# Reading the interface between a minibinder and HigA

The target is a bacterial addiction module antidote protein of the HigA family, or possibly one domain of it.

Target sequence: MSNKKNLLPMIHPGEILLEEFIRPLDLSLAAVSRATSIPASRLTEITKCRRSITAETALRLARFFGTTPAFWVGLQAEHDLEAAERAVGKKVKKEVTALAR

Starting design, an 82-residue minibinder: NELIYRLEIYLRAFFQDLADRGYDPRVAEVLEAVKAARSPREFLEEAKKFREFGDPGELVAGAALKVLDKLEAAVEEAERAQ

Predicted starting complex, target first:
Amino acid sequence: MSNKKNLLPMIHPGEILLEEFIRPLDLSLAAVSRATSIPASRLTEITKCRRSITAETALRLARFFGTTPAFWVGLQAEHDLEAAERAVGKKVKKEVTALAR
Amino acid sequence: NELIYRLEIYLRAFFQDLADRGYDPRVAEVLEAVKAARSPREFLEEAKKFREFGDPGELVAGAALKVLDKLEAAVEEAERAQ
Repeated sequence: MSNKKNLLPMIHPGEILLEEFIRPLDLSLAAVSRATSIPASRLTEITKCRRSITAETALRLARFFGTTPAFWVGLQAEHDLEAAERAVGKKVKKEVTALAR
Repeated sequence: NELIYRLEIYLRAFFQDLADRGYDPRVAEVLEAVKAARSPREFLEEAKKFREFGDPGELVAGAALKVLDKLEAAVEEAERAQ
């Protein structure tokens, strides 16, 4: 059995930023960096899915692209929860017992 | 299926953003229906209603339509594997 079928790729918020916002508008990362004042190296790392979208970055992207800031923060939070579930979910279930009621 | 689960999360986020910005009153109905869905097939069928009014030229709506296409393919592939 291939583990690839059971561990499907995660969709990082940086992929959404690149493929659904930047590329359709025919923008360069340099142009986005200038318009948002986000360092170009940081945008590169975000779009390569190696850096999280922080709340400040979310505010800047929301203003530039016309989304809510919650959109970016929410995508990042969902990614982070999924990544954490994959990394430590079984450990957490073993180590932490739900509060008895 | 992790891919299906993640695409559903992204679609809910897109629909929430559109609803928050007042894109179209029908988005709130779609959003509530997908949140209540009990299976990937049910989620997909409710989310597909967005195709009736989503503008592919709007950034978030366009992204939602693209992710919806990916979800449909993933659900169909998963069902064929059963």

The site centres on the target's hydrophobic Ile11, Ile16, Phe21, Phe71 and Leu75. Around them lie its acidic Glu20, Glu78 and Glu82 and a loop carrying Gly66, Thr67 and Thr68. The binder's helix 1 stretches from target Glu82 to that loop, while its helix 4 sits beside target Glu20 and Phe21.

All structures here are computed, and every effect on binding is a prediction from a model's scoring of the interface, not a measurement. Each step makes one substitution in the baseline, the best design so far.

## Around the target's Glu20 and Thr68

Step 1 makes K66R in helix 4, and the design scores far above the start. The binder's Lys66 forms a salt bridge with target Glu20. Arginine keeps it, adds a hydrogen bond to the Glu20 backbone and rests against target Pro24. Its broad guanidinium group probably helps by engaging side chain and backbone together. K66R enters the baseline.

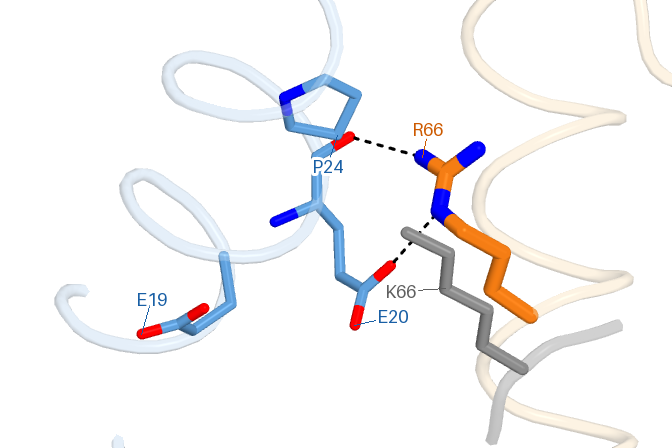
K66R, with the old side chain in gray, the new one in orange, and target Glu19, Glu20 and Pro24 in blue. Dashes in these pictures mark polar contacts in a single prediction; the description keeps to bonds found in a majority of the models.

Step 2, D17N in helix 1, sends computed binding sharply down. The binder's Asp17 touches target Thr67 and Phe71 and hydrogen-bonds to both the backbone and side chain of Thr68. Asparagine, similar in size but neutral, loses the backbone bond and the Phe71 contact. Binder Arg21 also comes away from target Thr67.

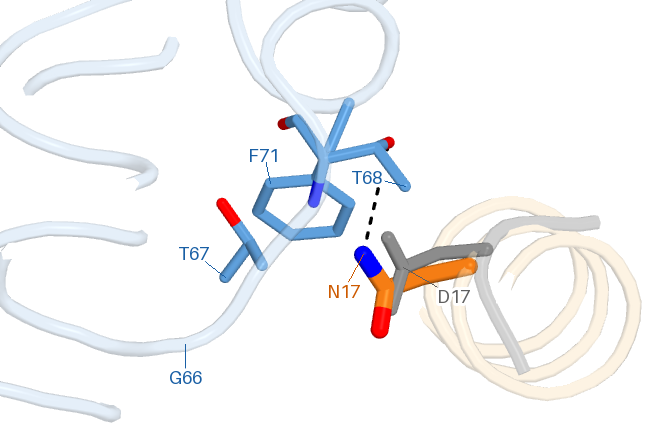
D17N beside target Gly66, Thr67, Thr68 and Phe71.

Step 3 tries D17G, which is far inferior by the score. With no side chain to form hydrogen bonds, glycine only grazes target Thr68, and binder Arg21 again leaves target Thr67. Glycine may also loosen the helix.

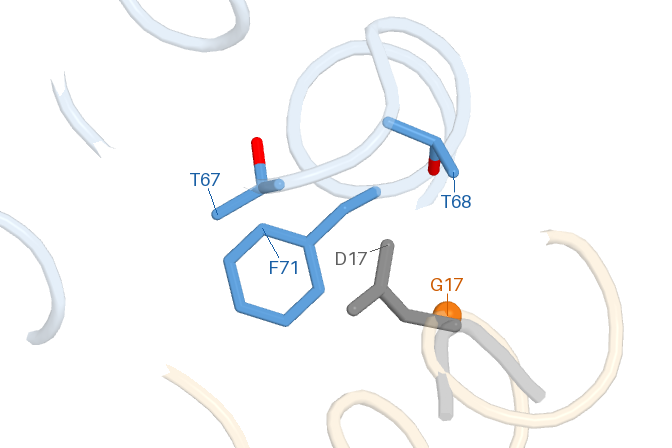
D17G with target Thr67, Thr68 and Phe71.

Step 4, R66G, comes out behind in the prediction. The position loses its hold on target Glu20 and Pro24, and binder Val67 parts from Glu20 too. A new contact between binder Tyr5 and target Leu8 apparently cannot compensate.

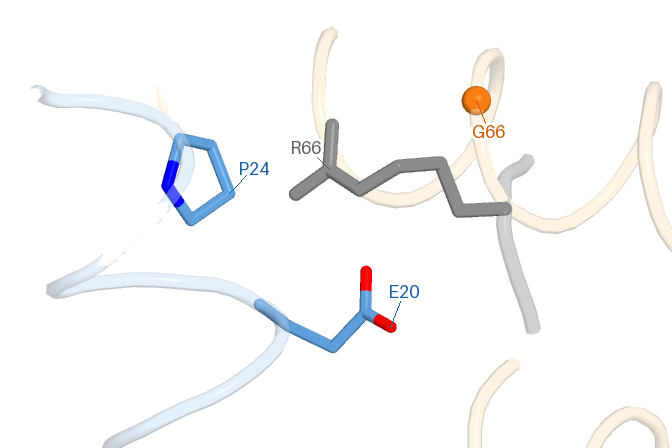
R66G near target Glu20 and Pro24.

Step 5 introduces A63R in helix 4 and scores about level with the baseline. The binder's Ala63 hardly reaches target Glu20, whereas arginine forms a salt bridge and a backbone hydrogen bond with it and meets target Pro24. However, binder Arg66 gives up those same bonds, among other shifts. The arginines seem to compete for one partner, and the substitution is not kept.

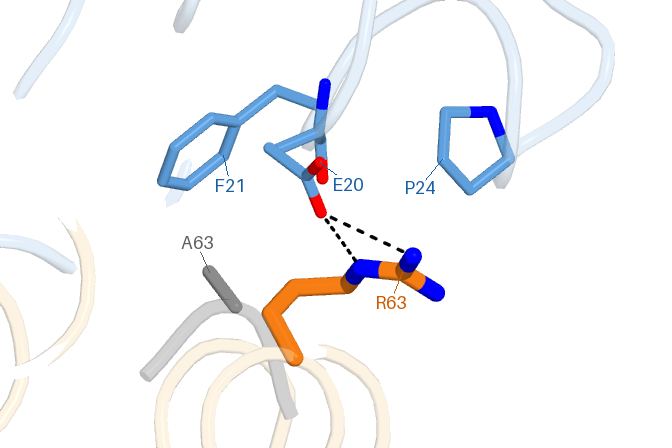
A63R alongside target Glu20, Phe21 and Pro24.

In step 6, D17H scores far below the baseline. Histidine retains the contacts with target Thr67 and Phe71 and the bond to the Thr68 backbone, but loses the bond to the Thr68 side chain. Binder Arg21 loses target Thr67 as well. Occupying the space appears not to be enough.

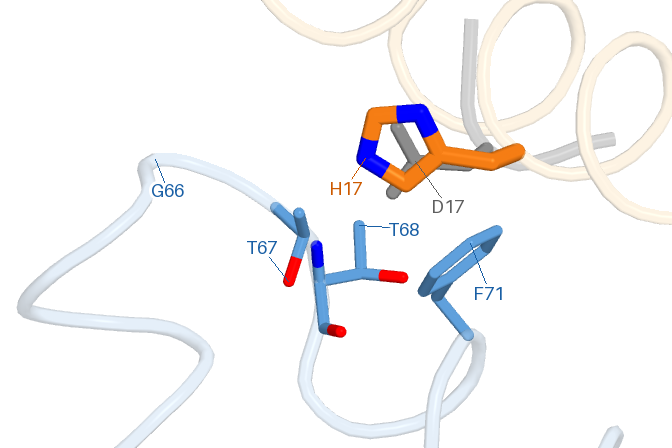
D17H with target Gly66, Thr67, Thr68 and Phe71.

With R66A in step 7, computed binding goes down steeply. Alanine is too short to reach target Glu20 or Pro24. Binder Val67 also loses target Glu20, and binder Ala13 loses target Phe71. The contacts do not clearly explain why alanine fares worse than glycine.

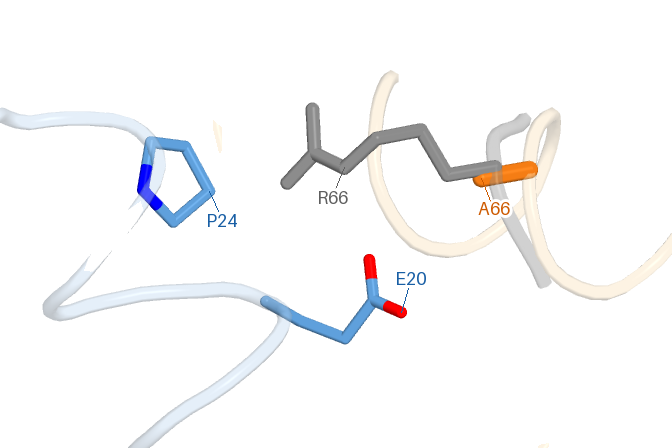
R66A beside target Glu20 and Pro24.

Step 8, D17Q, falls far behind in the prediction. Glutamine bonds to the side chain of target Thr68 but not its backbone, while binder Ala13 and Arg21 lose target Leu75 and Thr67, respectively. Aspartate's short, charged carboxylate probably grips both parts of Thr68 in a way none of these replacements can.

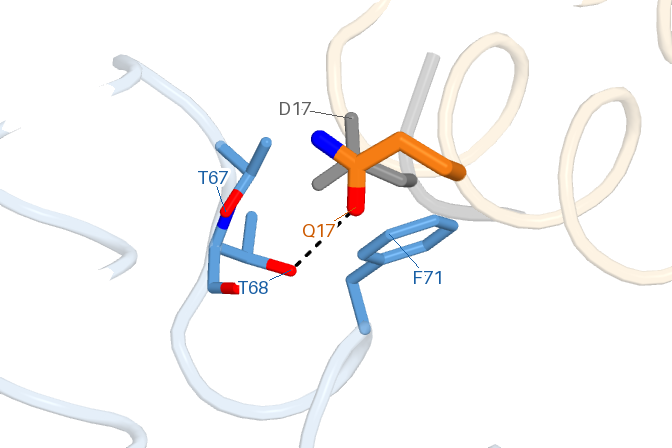
D17Q near target Thr67, Thr68 and Phe71.

## Along the binder's helix 1

Step 9 makes A13D, which is inferior by the score. Like the binder's Ala13, aspartate touches target Phe71 and Leu75, but it brings a negative charge close to target Glu78. Repulsion and the cost of holding a charge against hydrophobic residues are likely causes.

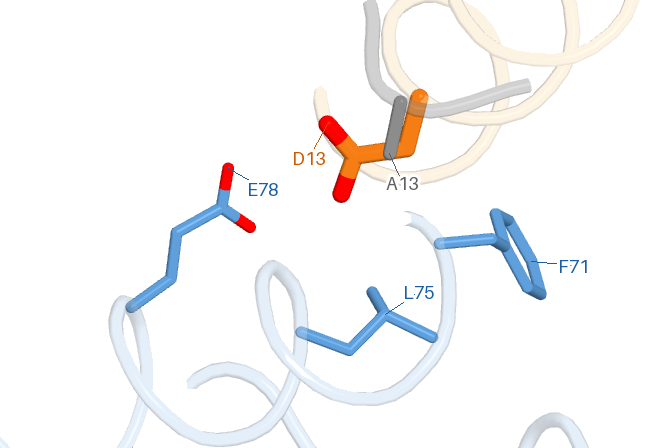
A13D facing target Phe71, Leu75 and Glu78.

Step 10, E2W, scores below the baseline. At the start of the helix, binder Glu2 only brushes target Arg86, while tryptophan lies against the target's Leu7, Leu8 and Pro9. These added contacts do not explain the decline, and they show that touching more surface need not improve a prediction.

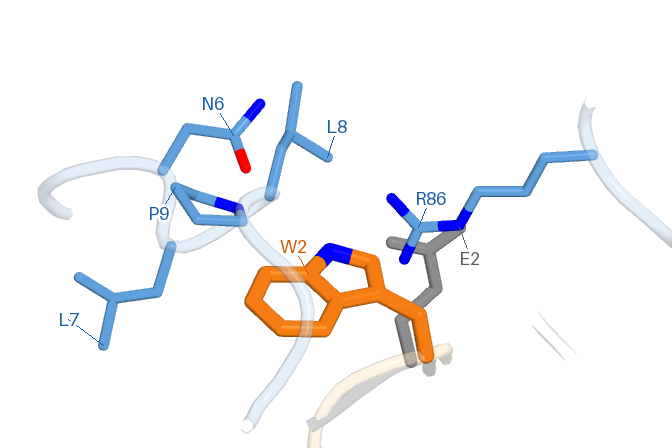
E2W with target Asn6, Leu7, Leu8, Pro9 and Arg86.

Step 11 tries A13V, and computed binding goes down. Valine reaches only the target residues that alanine already meets, Phe71 and Leu75. Binder Arg6 and Val60 gain contacts, but binder Phe14, Arg66 and Val67 lose target Phe21, Pro24 and Glu20, respectively. Branching so near the backbone may shift how the binder sits.

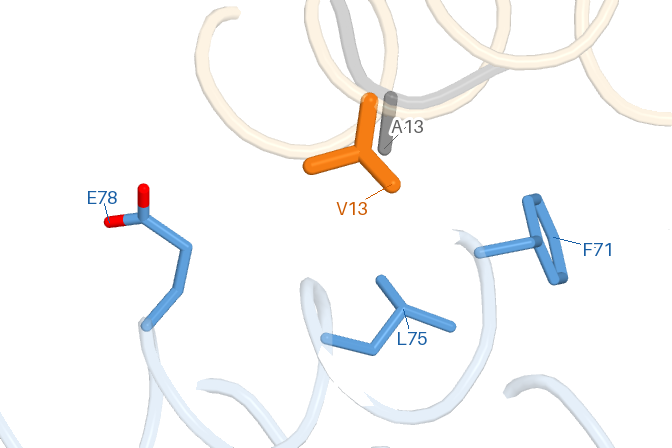
A13V beside target Phe71, Leu75 and Glu78.

In step 12, I9K comes out behind in the prediction. The binder's Ile9 leans on target Glu78, whereas lysine touches target Ile11 and forms a salt bridge with Glu82. Binder Leu59 meanwhile loses target Phe21. The new ion pair may be worth less than the lost packing.

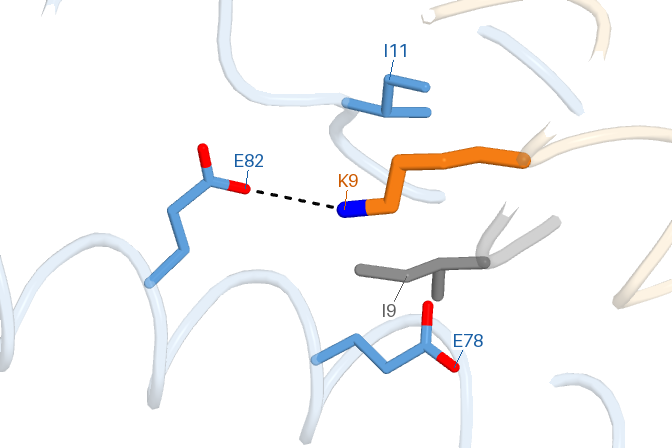
I9K among target Ile11, Glu78 and Glu82.

Step 13, F14Y, is far inferior by the score. The binder's Phe14 nestles among target Ile16, Phe21 and Phe71, and tyrosine keeps only Phe71. Binder Val67 also slips from target Glu20. The added hydroxyl probably finds neither room nor a polar partner in this hydrophobic patch.

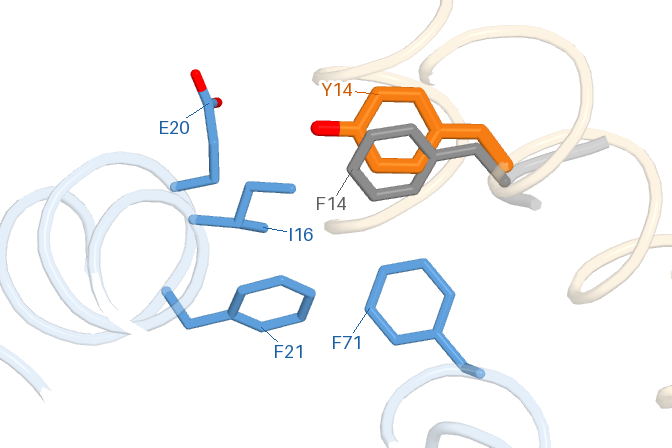
F14Y with target Ile16, Glu20, Phe21 and Phe71.

## Where helix 4 meets the target's Pro24

Step 14 makes R66M and scores far below the baseline. Methionine preserves the contact with target Pro24 but forms neither of arginine's bonds to Glu20, suggesting that a long side chain alone is insufficient.

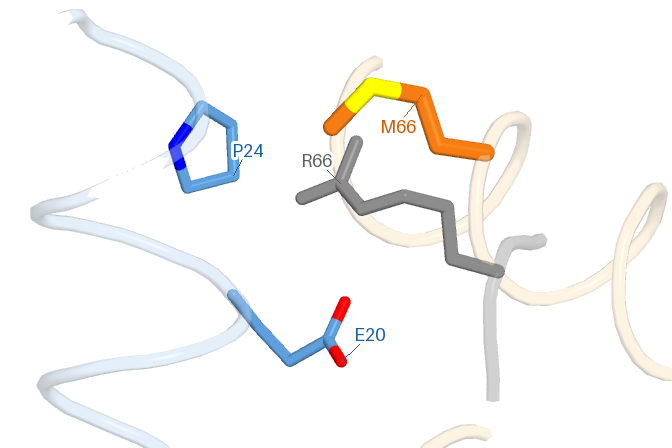
R66M near target Glu20 and Pro24.

Step 15, R66H, lowers computed binding. Histidine touches and hydrogen-bonds to target Glu20, and binder Ala63 replaces Val67 against that residue. The salt bridge, the backbone bond and the contact with target Pro24 are gone, so histidine seems only a partial stand-in.

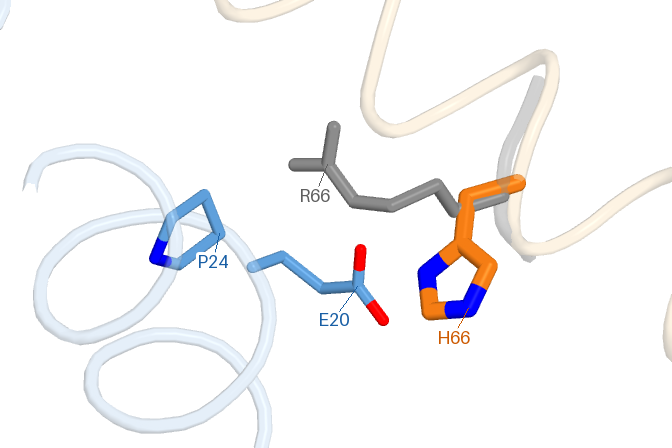
R66H alongside target Glu20 and Pro24.

## The target's surface from Phe71 to Arg86

Step 16 tries A13F, which comes out ahead in the prediction. Phenylalanine keeps alanine's contacts with target Phe71 and Leu75 and extends to Gly74 and Glu78, although binder Leu59 loses target Phe21. Glycine leaves an open patch on a helix, and the ring plausibly covers this surface, which aspartate and valine do not reach. A13F joins K66R in the baseline.

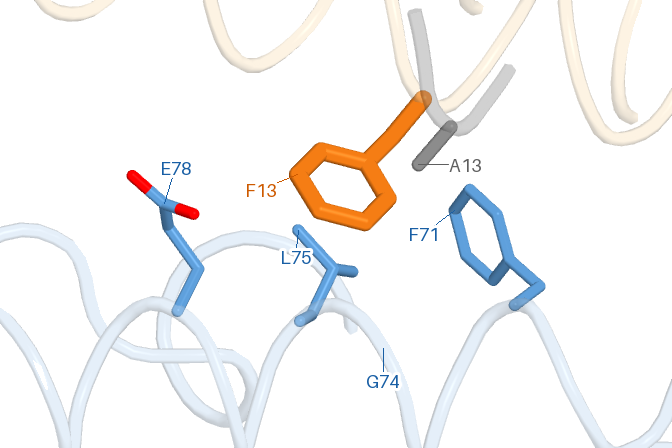
A13F facing target Phe71, Gly74, Leu75 and Glu78.

Step 17, Y5R in helix 1, is superior by the score. The binder's Tyr5 only skims target Glu78 and Glu82, while arginine forms a salt bridge with Glu82. That attraction apparently outweighs the nearby positive charge of target Arg86, and the substitution is kept.

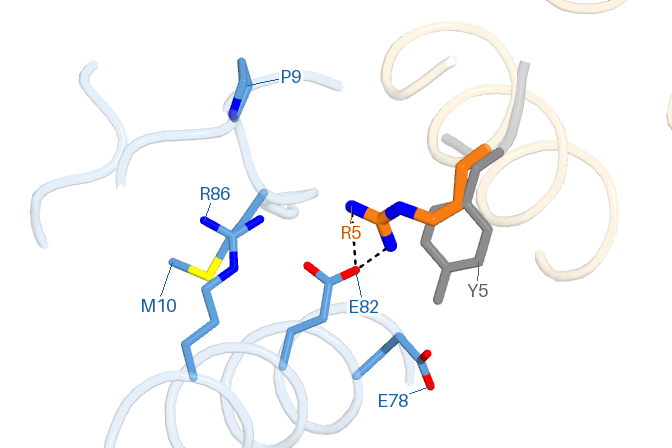
Y5R with target Pro9, Met10, Glu78, Glu82 and Arg86.

## What this target wants from a binder

The best design is Y5R/A13F/K66R, which scores far above the start and has a confidently predicted interface.

Final sequence: NELIRRLEIYLRFFFQDLADRGYDPRVAEVLEAVKAARSPREFLEEAKKFREFGDPGELVAGAALRVLDKLEAAVEEAERAQ

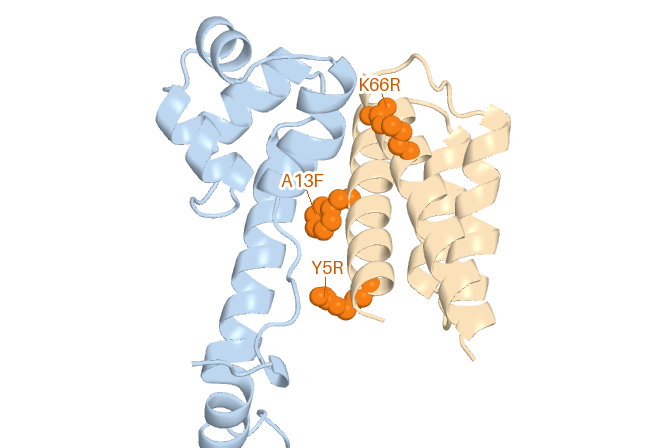
The whole final complex, with the target in pale blue, the binder in pale orange and the side chains that differ from the start as orange spheres.

The predictions favor aromatic residues in the middle of helix 1: binder Phe13 over target Gly74 and Leu75, and binder Phe14 against target Ile16, Phe21 and Phe71. Around them, they favor specific charged side chains: binder Asp17 at target Thr68, binder Arg66 at target Glu20, and binder Arg5 at target Glu82. The binder's Arg6, Tyr10, Arg21, Leu59, Val60, Val67 and Lys70 also line the modelled interface, but no substitution tests them.

In the binder, the predictions argue against replacing Asp17 or Arg66, adding a hydroxyl to Phe14, or placing aspartate or valine at position 13. Tryptophan at position 2 and lysine at position 9 also score lower, and another arginine at position 63 brings no clear gain. Across these steps, they favor side chains that add contacts while leaving the bonds to target Thr68 and Glu20 intact, though new contacts alone guarantee nothing.